# Pairing a minibinder with a phage chaperone-like protein

The surface this binder covers is a run of beta strands, flanked by loops and studded with aromatic side chains. It belongs to a bacterial phage tail assembly chaperone-like domain-containing protein, and the 80-residue minibinder meets it mainly with a long strand and a helix.

Target sequence: MERKYASRPGVVILTISTKRYVYHGTDLIDEIDLEITWEQVRTTRDQALSDSDWRAGKDVVLSTPWKDFRQALRDLPQEHDEANDAADNWPVMPDE

Starting binder: QPPVSWSLTFDPAAEKDPERLRLGFIASERFNREMEKNRRKLKSEADVQKLIKRVFKELGIPPDVGIPYIEKNVNAAAPQ

Backbone model:
């Protein structure tokens, strides 16, 4: 059952699952590095850009932190050889 | 460092007993609430394991109820 891209009405918070810790009861028995695809990275990136598009609107001054964040998102495929690396080094969203 | 969150996932295919399946979903829901409340304090698997044990203890759930895995998630919309 895939819940990684499931959305709630009115609120969409996309995540990328990078590790899975398997338990027997409450005891850890395995640690698995999940395979991340470029489609997952691209979909999550595109949502983050879409959510912040209003900040780049005609009548809005795009702040330097937001300009850098959006550029870092656009550059993810060029800056990383593998999708797992892009996920592990996701750009940090500005507070505002 | 990227924003992270944790989710408790209970695989329905891994548990055939309907009562244990129900307990697993209850534990998952409680975990998710506690994770959101404490997300900045949950930085490692060790922290997460403590939360799992606490949730099971507080709910009176046997520790071997089928909760097959925890996932570490990069949350693109999470604040720093």
């Amino acid at each position: 059952m895939e819940r990684k891209y499931a959305s709630r009405p009115g609120v969409v918070i996309l995540t990328i699952s990078t590790k899975r810790y398997v338990y027997h009861g409450t005891d850890l028995i395995d640690e698995i590095d999940l395979e991340i695809t470029w489609e997952q990275v691209r979909t999550t990136r595109d949502q983050a850009l879409s959510d912040s598009d209003w900040r780049a609107g005609k009548d809005v001054v795009l702040s330097t932190p937001w300009k850098d964040f959006r550029q870092a998102l656009r550059d993810l495929p060029q800056e990383h050889d593998e999708a797992n690396d892009a996920a592990d080094n996701w750009p940090v969203m500005p507070d505002e | 460092q990227p924003p992270v969150s944790w989710s408790l996932t209970f695989d329905p295919a891994a548990e055939k007993d309907p009562e244990r399946l129900r307990l697993g979903f209850i534990a998952s829901e409680r975990f998710n609430r506690e994770m959101e409340k404490n997300r900045r304090k949950l930085k490692s698997e060790a922290d997460v394991q403590k939360l799992i044990k606490r949730v099971f203890k507080e709910l009176g759930i046997p520790p071997d109820v089928g909760i097959p895995y925890i996932e570490k998630n990069v949350n693109a919309a999470a604040p720093q």

All structures, and the effect of every replacement, are inferred from computational predictions rather than measured. Each variant is built on the current lead, initially the starting binder, and its replacements carry forward only if it takes the lead.

## The helix and the pairing strand

Problem: Binder Gln1 grazes target Val92, Gln49 rests on target Tyr23, and Ala76 on target Trp90. Does predicted binding survive Q1T/Q49Y/A76M intact?

Solution: No, it weakens sharply. No reliable pose emerges, and the three replacements cannot be judged separately.

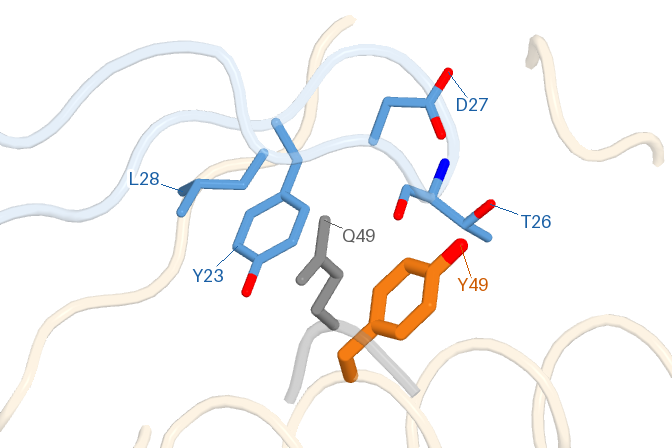
Q49Y beside target Tyr23 and Thr26, with the old side chain gray, the new one orange and target residues blue. Each close-up shows one of several predicted models, with close polar atoms joined by dashes; a bond that most other predictions lack is treated as absent in the text.

Problem: Binder Tyr69 touches target Arg20, Val74 pairs backbones with target Ile16, and both Val74 and Ala76 meet target Trp90. Is Y69N/V74P/A76P harmful or helpful to the modelled complex?

Solution: Very harmful. The binder's placement becomes uncertain. Proline cannot donate a backbone hydrogen bond, but nothing here isolates that as the cause.

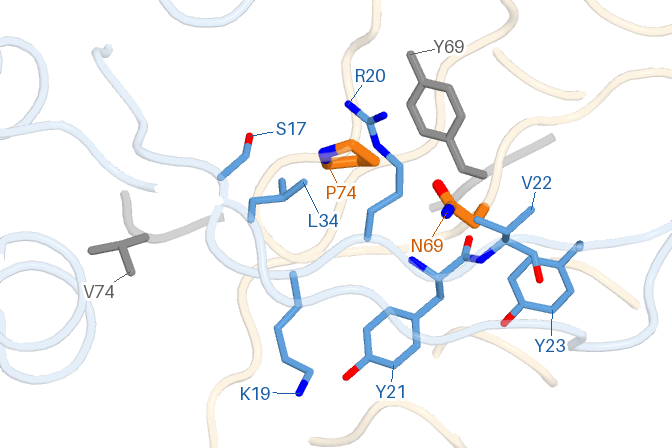
V74P and Y69N, laid onto the earlier pose, with target Arg20 and Tyr21.

Problem: Binder Asn73 lies against target Thr15 and hydrogen-bonds to target Ser17. Where does N73I stand relative to the current lead in predicted binding?

Solution: Far behind, with no dependable pose. Isoleucine's side chain cannot hydrogen-bond, so losing that polar link may be responsible.

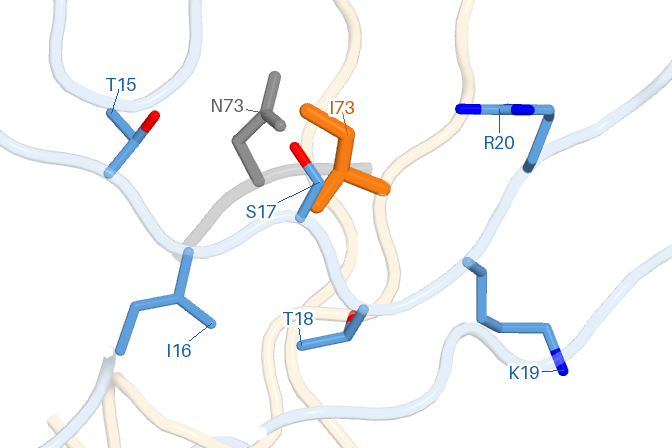
N73I, laid onto the earlier pose, with target Thr15 and Ser17.

Problem: Binder Lys53 leans on target Thr26. Does computed binding survive K53R intact?

Solution: No, it falls steeply, leaving the pose unresolved. The charge is unchanged, and the contacts do not explain the loss.

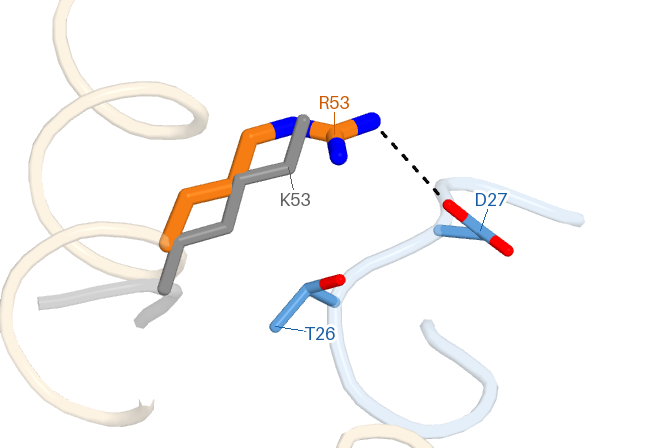
K53R with target Thr26 and Asp27.

Problem: Binder Tyr69 meets target Arg20, Val74 meets target Ile16 and Trp90, and Asn75 skims target Ile13 through Thr15. Is Y69W/V74F/N75W harmful or helpful to the predicted complex?

Solution: Severely harmful. No trustworthy arrangement appears, perhaps because three larger rings together crowd the strand.

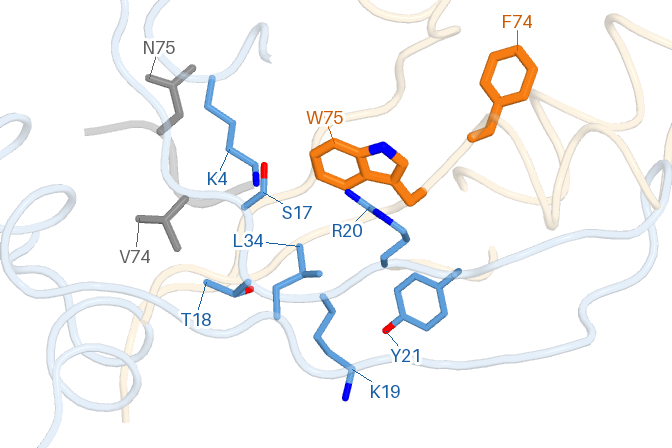
V74F and N75W, laid onto the earlier pose, with target Ser17 through Tyr21.

Problem: Binder Pro68 shares a backbone hydrogen bond with target Tyr23. Where does P68F stand against the current lead in predicted binding?

Solution: Ahead, and it becomes the current lead. Phe68 keeps the bond, and binder Pro2 gains contact with target Trp90. Removing proline may let the strand pair more regularly.

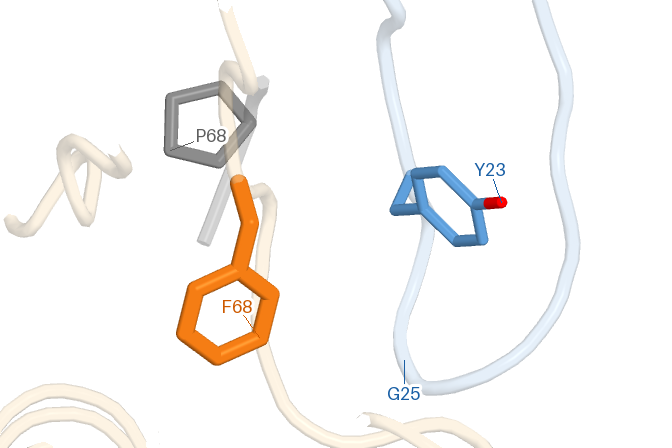
P68F with target Tyr23 and Gly25.

## Around the middle of the strand

Problem: Binder Phe68 pairs with target Tyr23, and Pro79 touches target Met93. Binder Glu71 hydrogen-bonds to target Ser17 and forms a salt bridge with target Arg20. Does modelled binding survive F68S/E71Q/P79L intact?

Solution: No, it weakens greatly, and the pose is unreliable. Giving up Phe68 may contribute, though no replacement is tested alone.

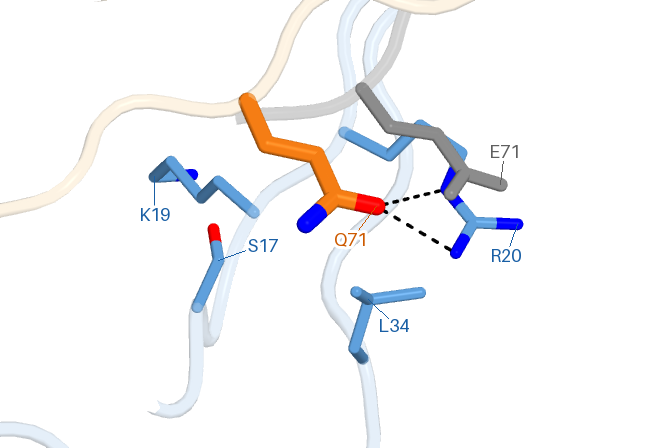
E71Q with target Ser17 and Arg20.

Problem: Binder Ile70 pairs backbones with target Tyr21 and rests against target Tyr23. Is I70V harmful or helpful to the predicted complex?

Solution: Neither; roughly neutral, so Ile70 stays. Valine keeps both contacts, suggesting that isoleucine's extra carbon adds little.

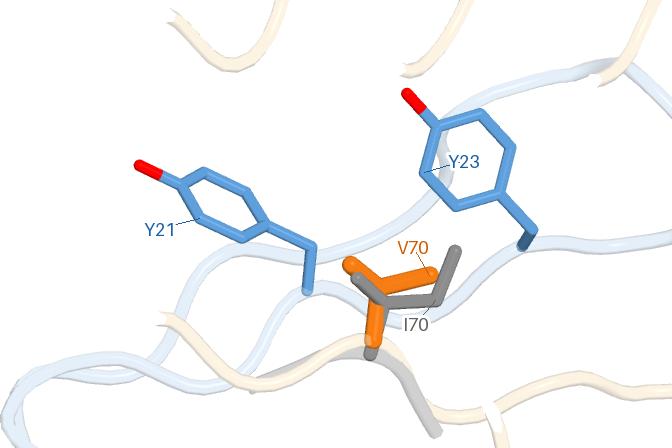
I70V with target Tyr21 and Tyr23.

Problem: Binder Lys50 has no lasting target contact, and Ile70 meets target Tyr21 and Tyr23. Binder Ala76 pairs with target Leu14 and touches target Trp90. Where does K50R/I70V/A76P stand in computed binding?

Solution: Level with the current lead. Arg50 stays unengaged, Val70 contacts both tyrosines, and Pro76 only brushes target Met93. A new contact between binder Phe68 and target Gly25 may help offset the losses.

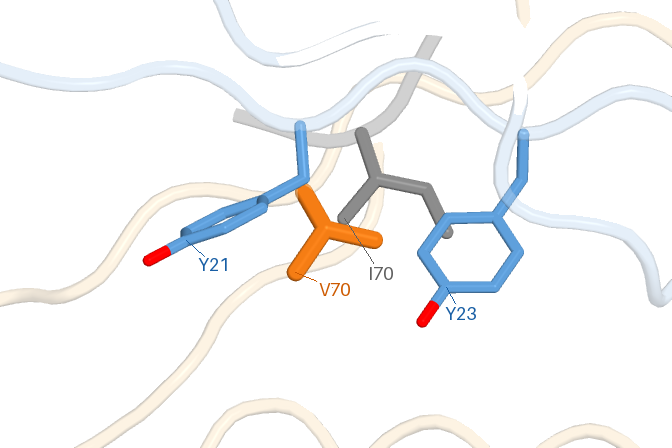
I70V beside target Tyr21 and Tyr23.

Problem: Binder Gln49 and Ile70 rest on target Tyr23, while Ala77 skims target Val12 through Leu14 and Met93. Does predicted binding survive Q49H/I70V/A77F intact?

Solution: Yes, intact. His49 adds a hydrogen bond to the backbone of target Thr26, Val70 preserves its contacts, and Phe77 settles against target Met93. These additions bring no clear gain.

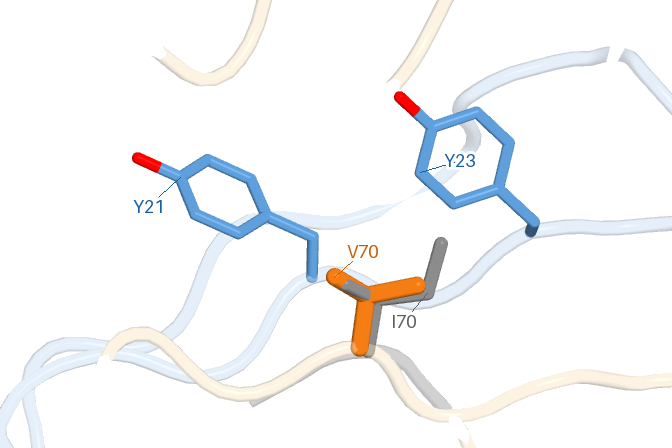
I70V alongside target Tyr21 and Tyr23.

## Along the strand and its flanking contacts

Problem: Binder Glu45 touches target Tyr21 and hydrogen-bonds to target Tyr23. Binder Val74 and Ala76 pair with target Ile16 and Leu14, respectively. Is E45Q/V74P/A76P harmful or helpful to the modelled complex?

Solution: Neither; about even. Gln45 keeps its contacts. Both prolines lose their pairing, though the Pro74 backbone bonds to target Thr15. They appeared together in an earlier failure, so their effect probably depends on the surrounding sequence.

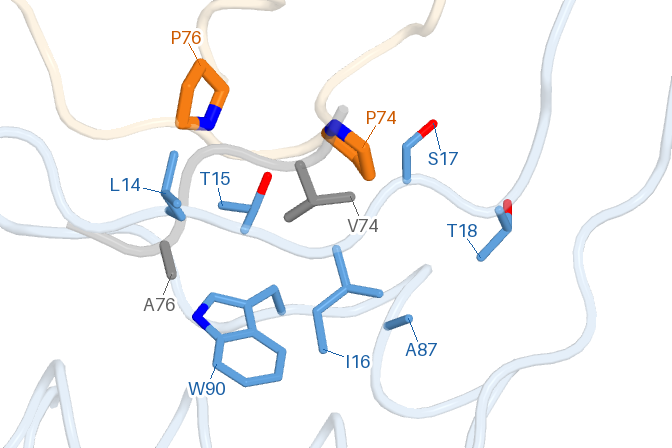
V74P and A76P with target Leu14, Thr15, Ile16 and Trp90.

Problem: Binder Gly66 and Ile70 pair with target Gly25 and Tyr21, respectively, while Glu71 engages target Ser17 and Arg20. Where does G66T/I70Y/E71Y stand in predicted binding?

Solution: Far behind the current lead, without a credible pose. Added bulk or the loss of glycine's flexibility could disturb the pairing.

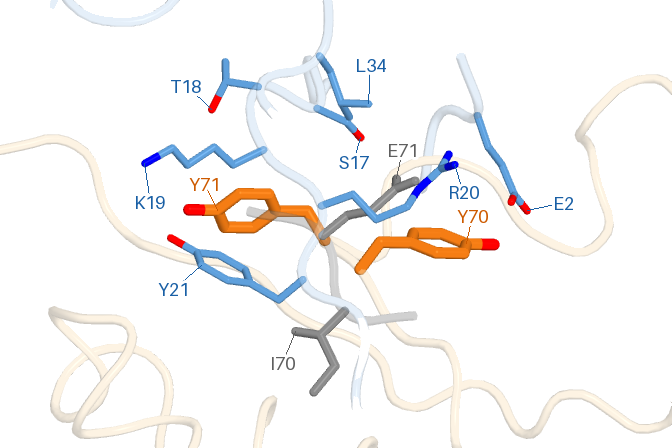
E71Y and I70Y, laid onto the earlier pose, with target Ser17, Arg20 and Tyr21.

Problem: Binder Gln49 touches target Tyr23, Ala76 meets target Leu14 and Trp90, and Pro79 rests on target Met93. Does computed binding survive Q49H/A76P/P79N intact?

Solution: Yes, essentially unchanged. His49 again bonds to target Thr26, while Pro76 and Asn79 make only glancing contacts. Gains and losses may cancel.

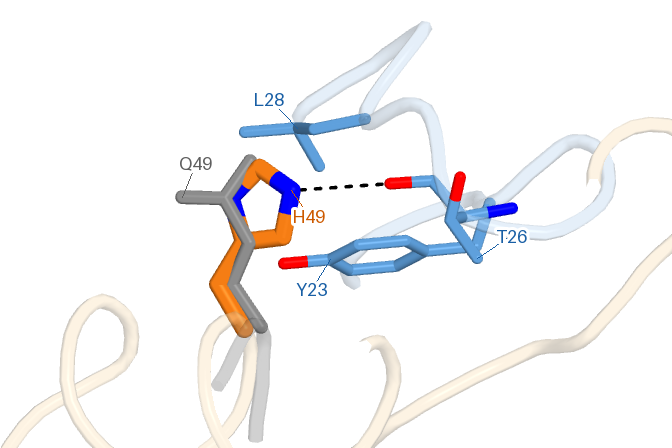
Q49H with target Tyr23, Thr26 and Leu28.

Problem: Binder Met35 makes no consistent target contact, Glu45 meets target Tyr21 and Tyr23, and Val74 meets target Ile16 and Trp90. Is M35L/E45L/V74A harmful or helpful to the predicted complex?

Solution: Neither; roughly neutral. Ala74 keeps its backbone pairing but leaves the tryptophan. Leu45 loses the hydrogen bond to target Tyr23, and binder Gln49 picks one up, possibly compensating.

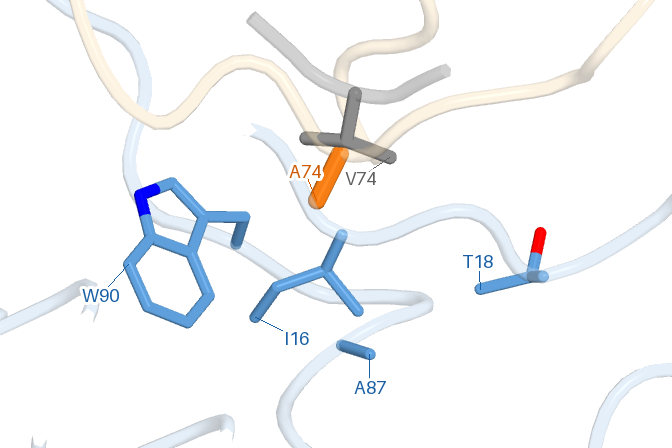
V74A with target Ile16 and Trp90.

Problem: Binder Tyr69 lies against target Arg20 and Val22, Val74 pairs with target Ile16, and Ala77 has only faint contacts. Where does Y69N/V74P/A77E stand in modelled binding?

Solution: Level with the current lead, although the pose shifts. Asn69 retains target Arg20, while Pro74 and Glu77 hardly engage. Binder Asn75 gains a hydrogen bond to the backbone of target Trp90, suggesting that this stretch can rearrange.

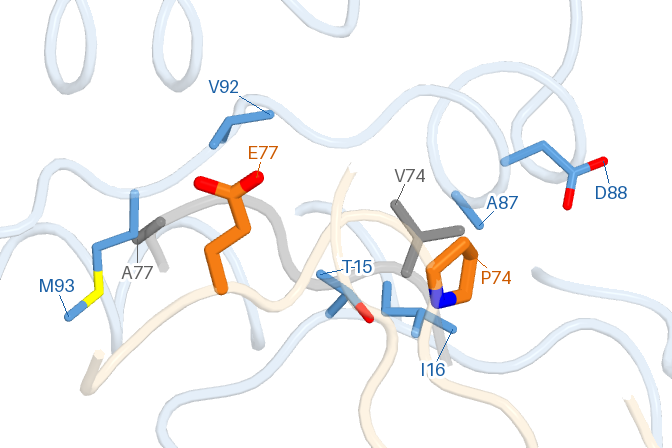
V74P and A77E, with the old binder laid onto the new pose, near target Thr15, Ile16 and Met93.

Problem: Binder Val74 pairs with target Ile16 and leans on target Trp90. Does predicted binding survive V74H intact?

Solution: Yes, intact. His74 loses both contacts, but binder Lys72 and Asn73 form new hydrogen bonds to target Ser17 and Thr15, respectively. The neighbours seem to absorb the change.

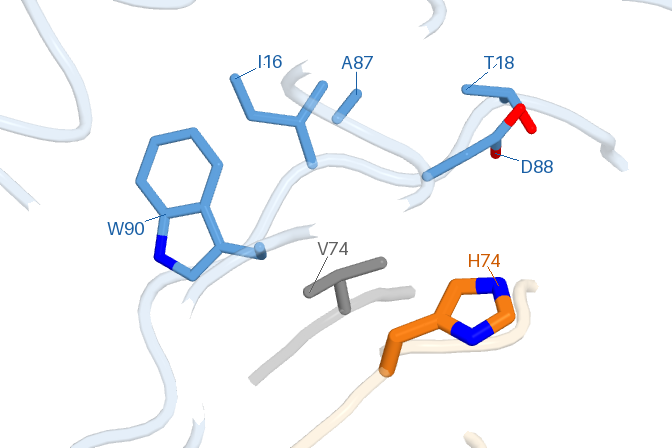
V74H with target Ile16, Ala87, Asp88 and Trp90.

Problem: Binder Gln49 touches target Tyr23, Glu71 engages target Ser17 and Arg20, and Pro79 rests on target Met93. Is Q49H/E71Q/P79H harmful or helpful to the modelled complex?

Solution: Very helpful, and this variant becomes the current lead. His49 hydrogen-bonds to target Tyr23 and Thr26. Gln71 gives up the salt bridge but hydrogen-bonds to target Ser17 and Arg20. His79 pairs backbones with target Val12, sits against target Leu14, and hydrogen-bonds to target Gln47 and Asp51.

Histidine offers a backbone donor and a polar ring, both absent from proline, so it plausibly anchors the strand's tip. Still, the credit belongs to all three replacements together.

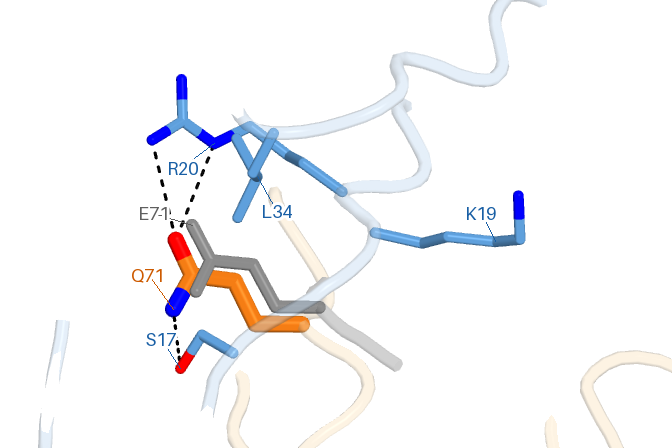
E71Q beside target Ser17 and Arg20.

## The whole interface

The best design overall carries Q49H/P68F/E71Q/P79H and is predicted to bind far better than the start.

Final binder: QPPVSWSLTFDPAAEKDPERLRLGFIASERFNREMEKNRRKLKSEADVHKLIKRVFKELGIPPDVGIFYIQKNVNAAAHQ

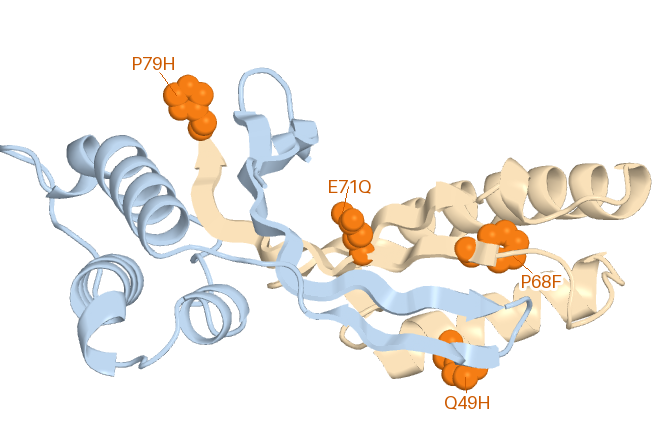
The final complex, with the target pale blue, the binder pale orange and side chains that differ from the start as orange spheres.

The predictions favor a long binder strand whose backbone pairs with the target from Tyr23 to Val12. Along it, they prefer phenylalanine to proline at binder position 68, accept isoleucine or valine at 70, and prefer polar Asn73 to isoleucine opposite target Ser17. They also favor a combination of hydrogen-bonding side chains: His49 by target Tyr23 and Thr26, Gln71 by target Arg20, and His79 by target Gln47 and Asp51.

With Phe68 present, binder positions 45, 74, 76 and 77 tolerate the replacements tried, though none of those variants pulls ahead. The predictions argue against arginine in place of binder Lys53, and against loading the middle of the strand with several larger aromatic residues at once.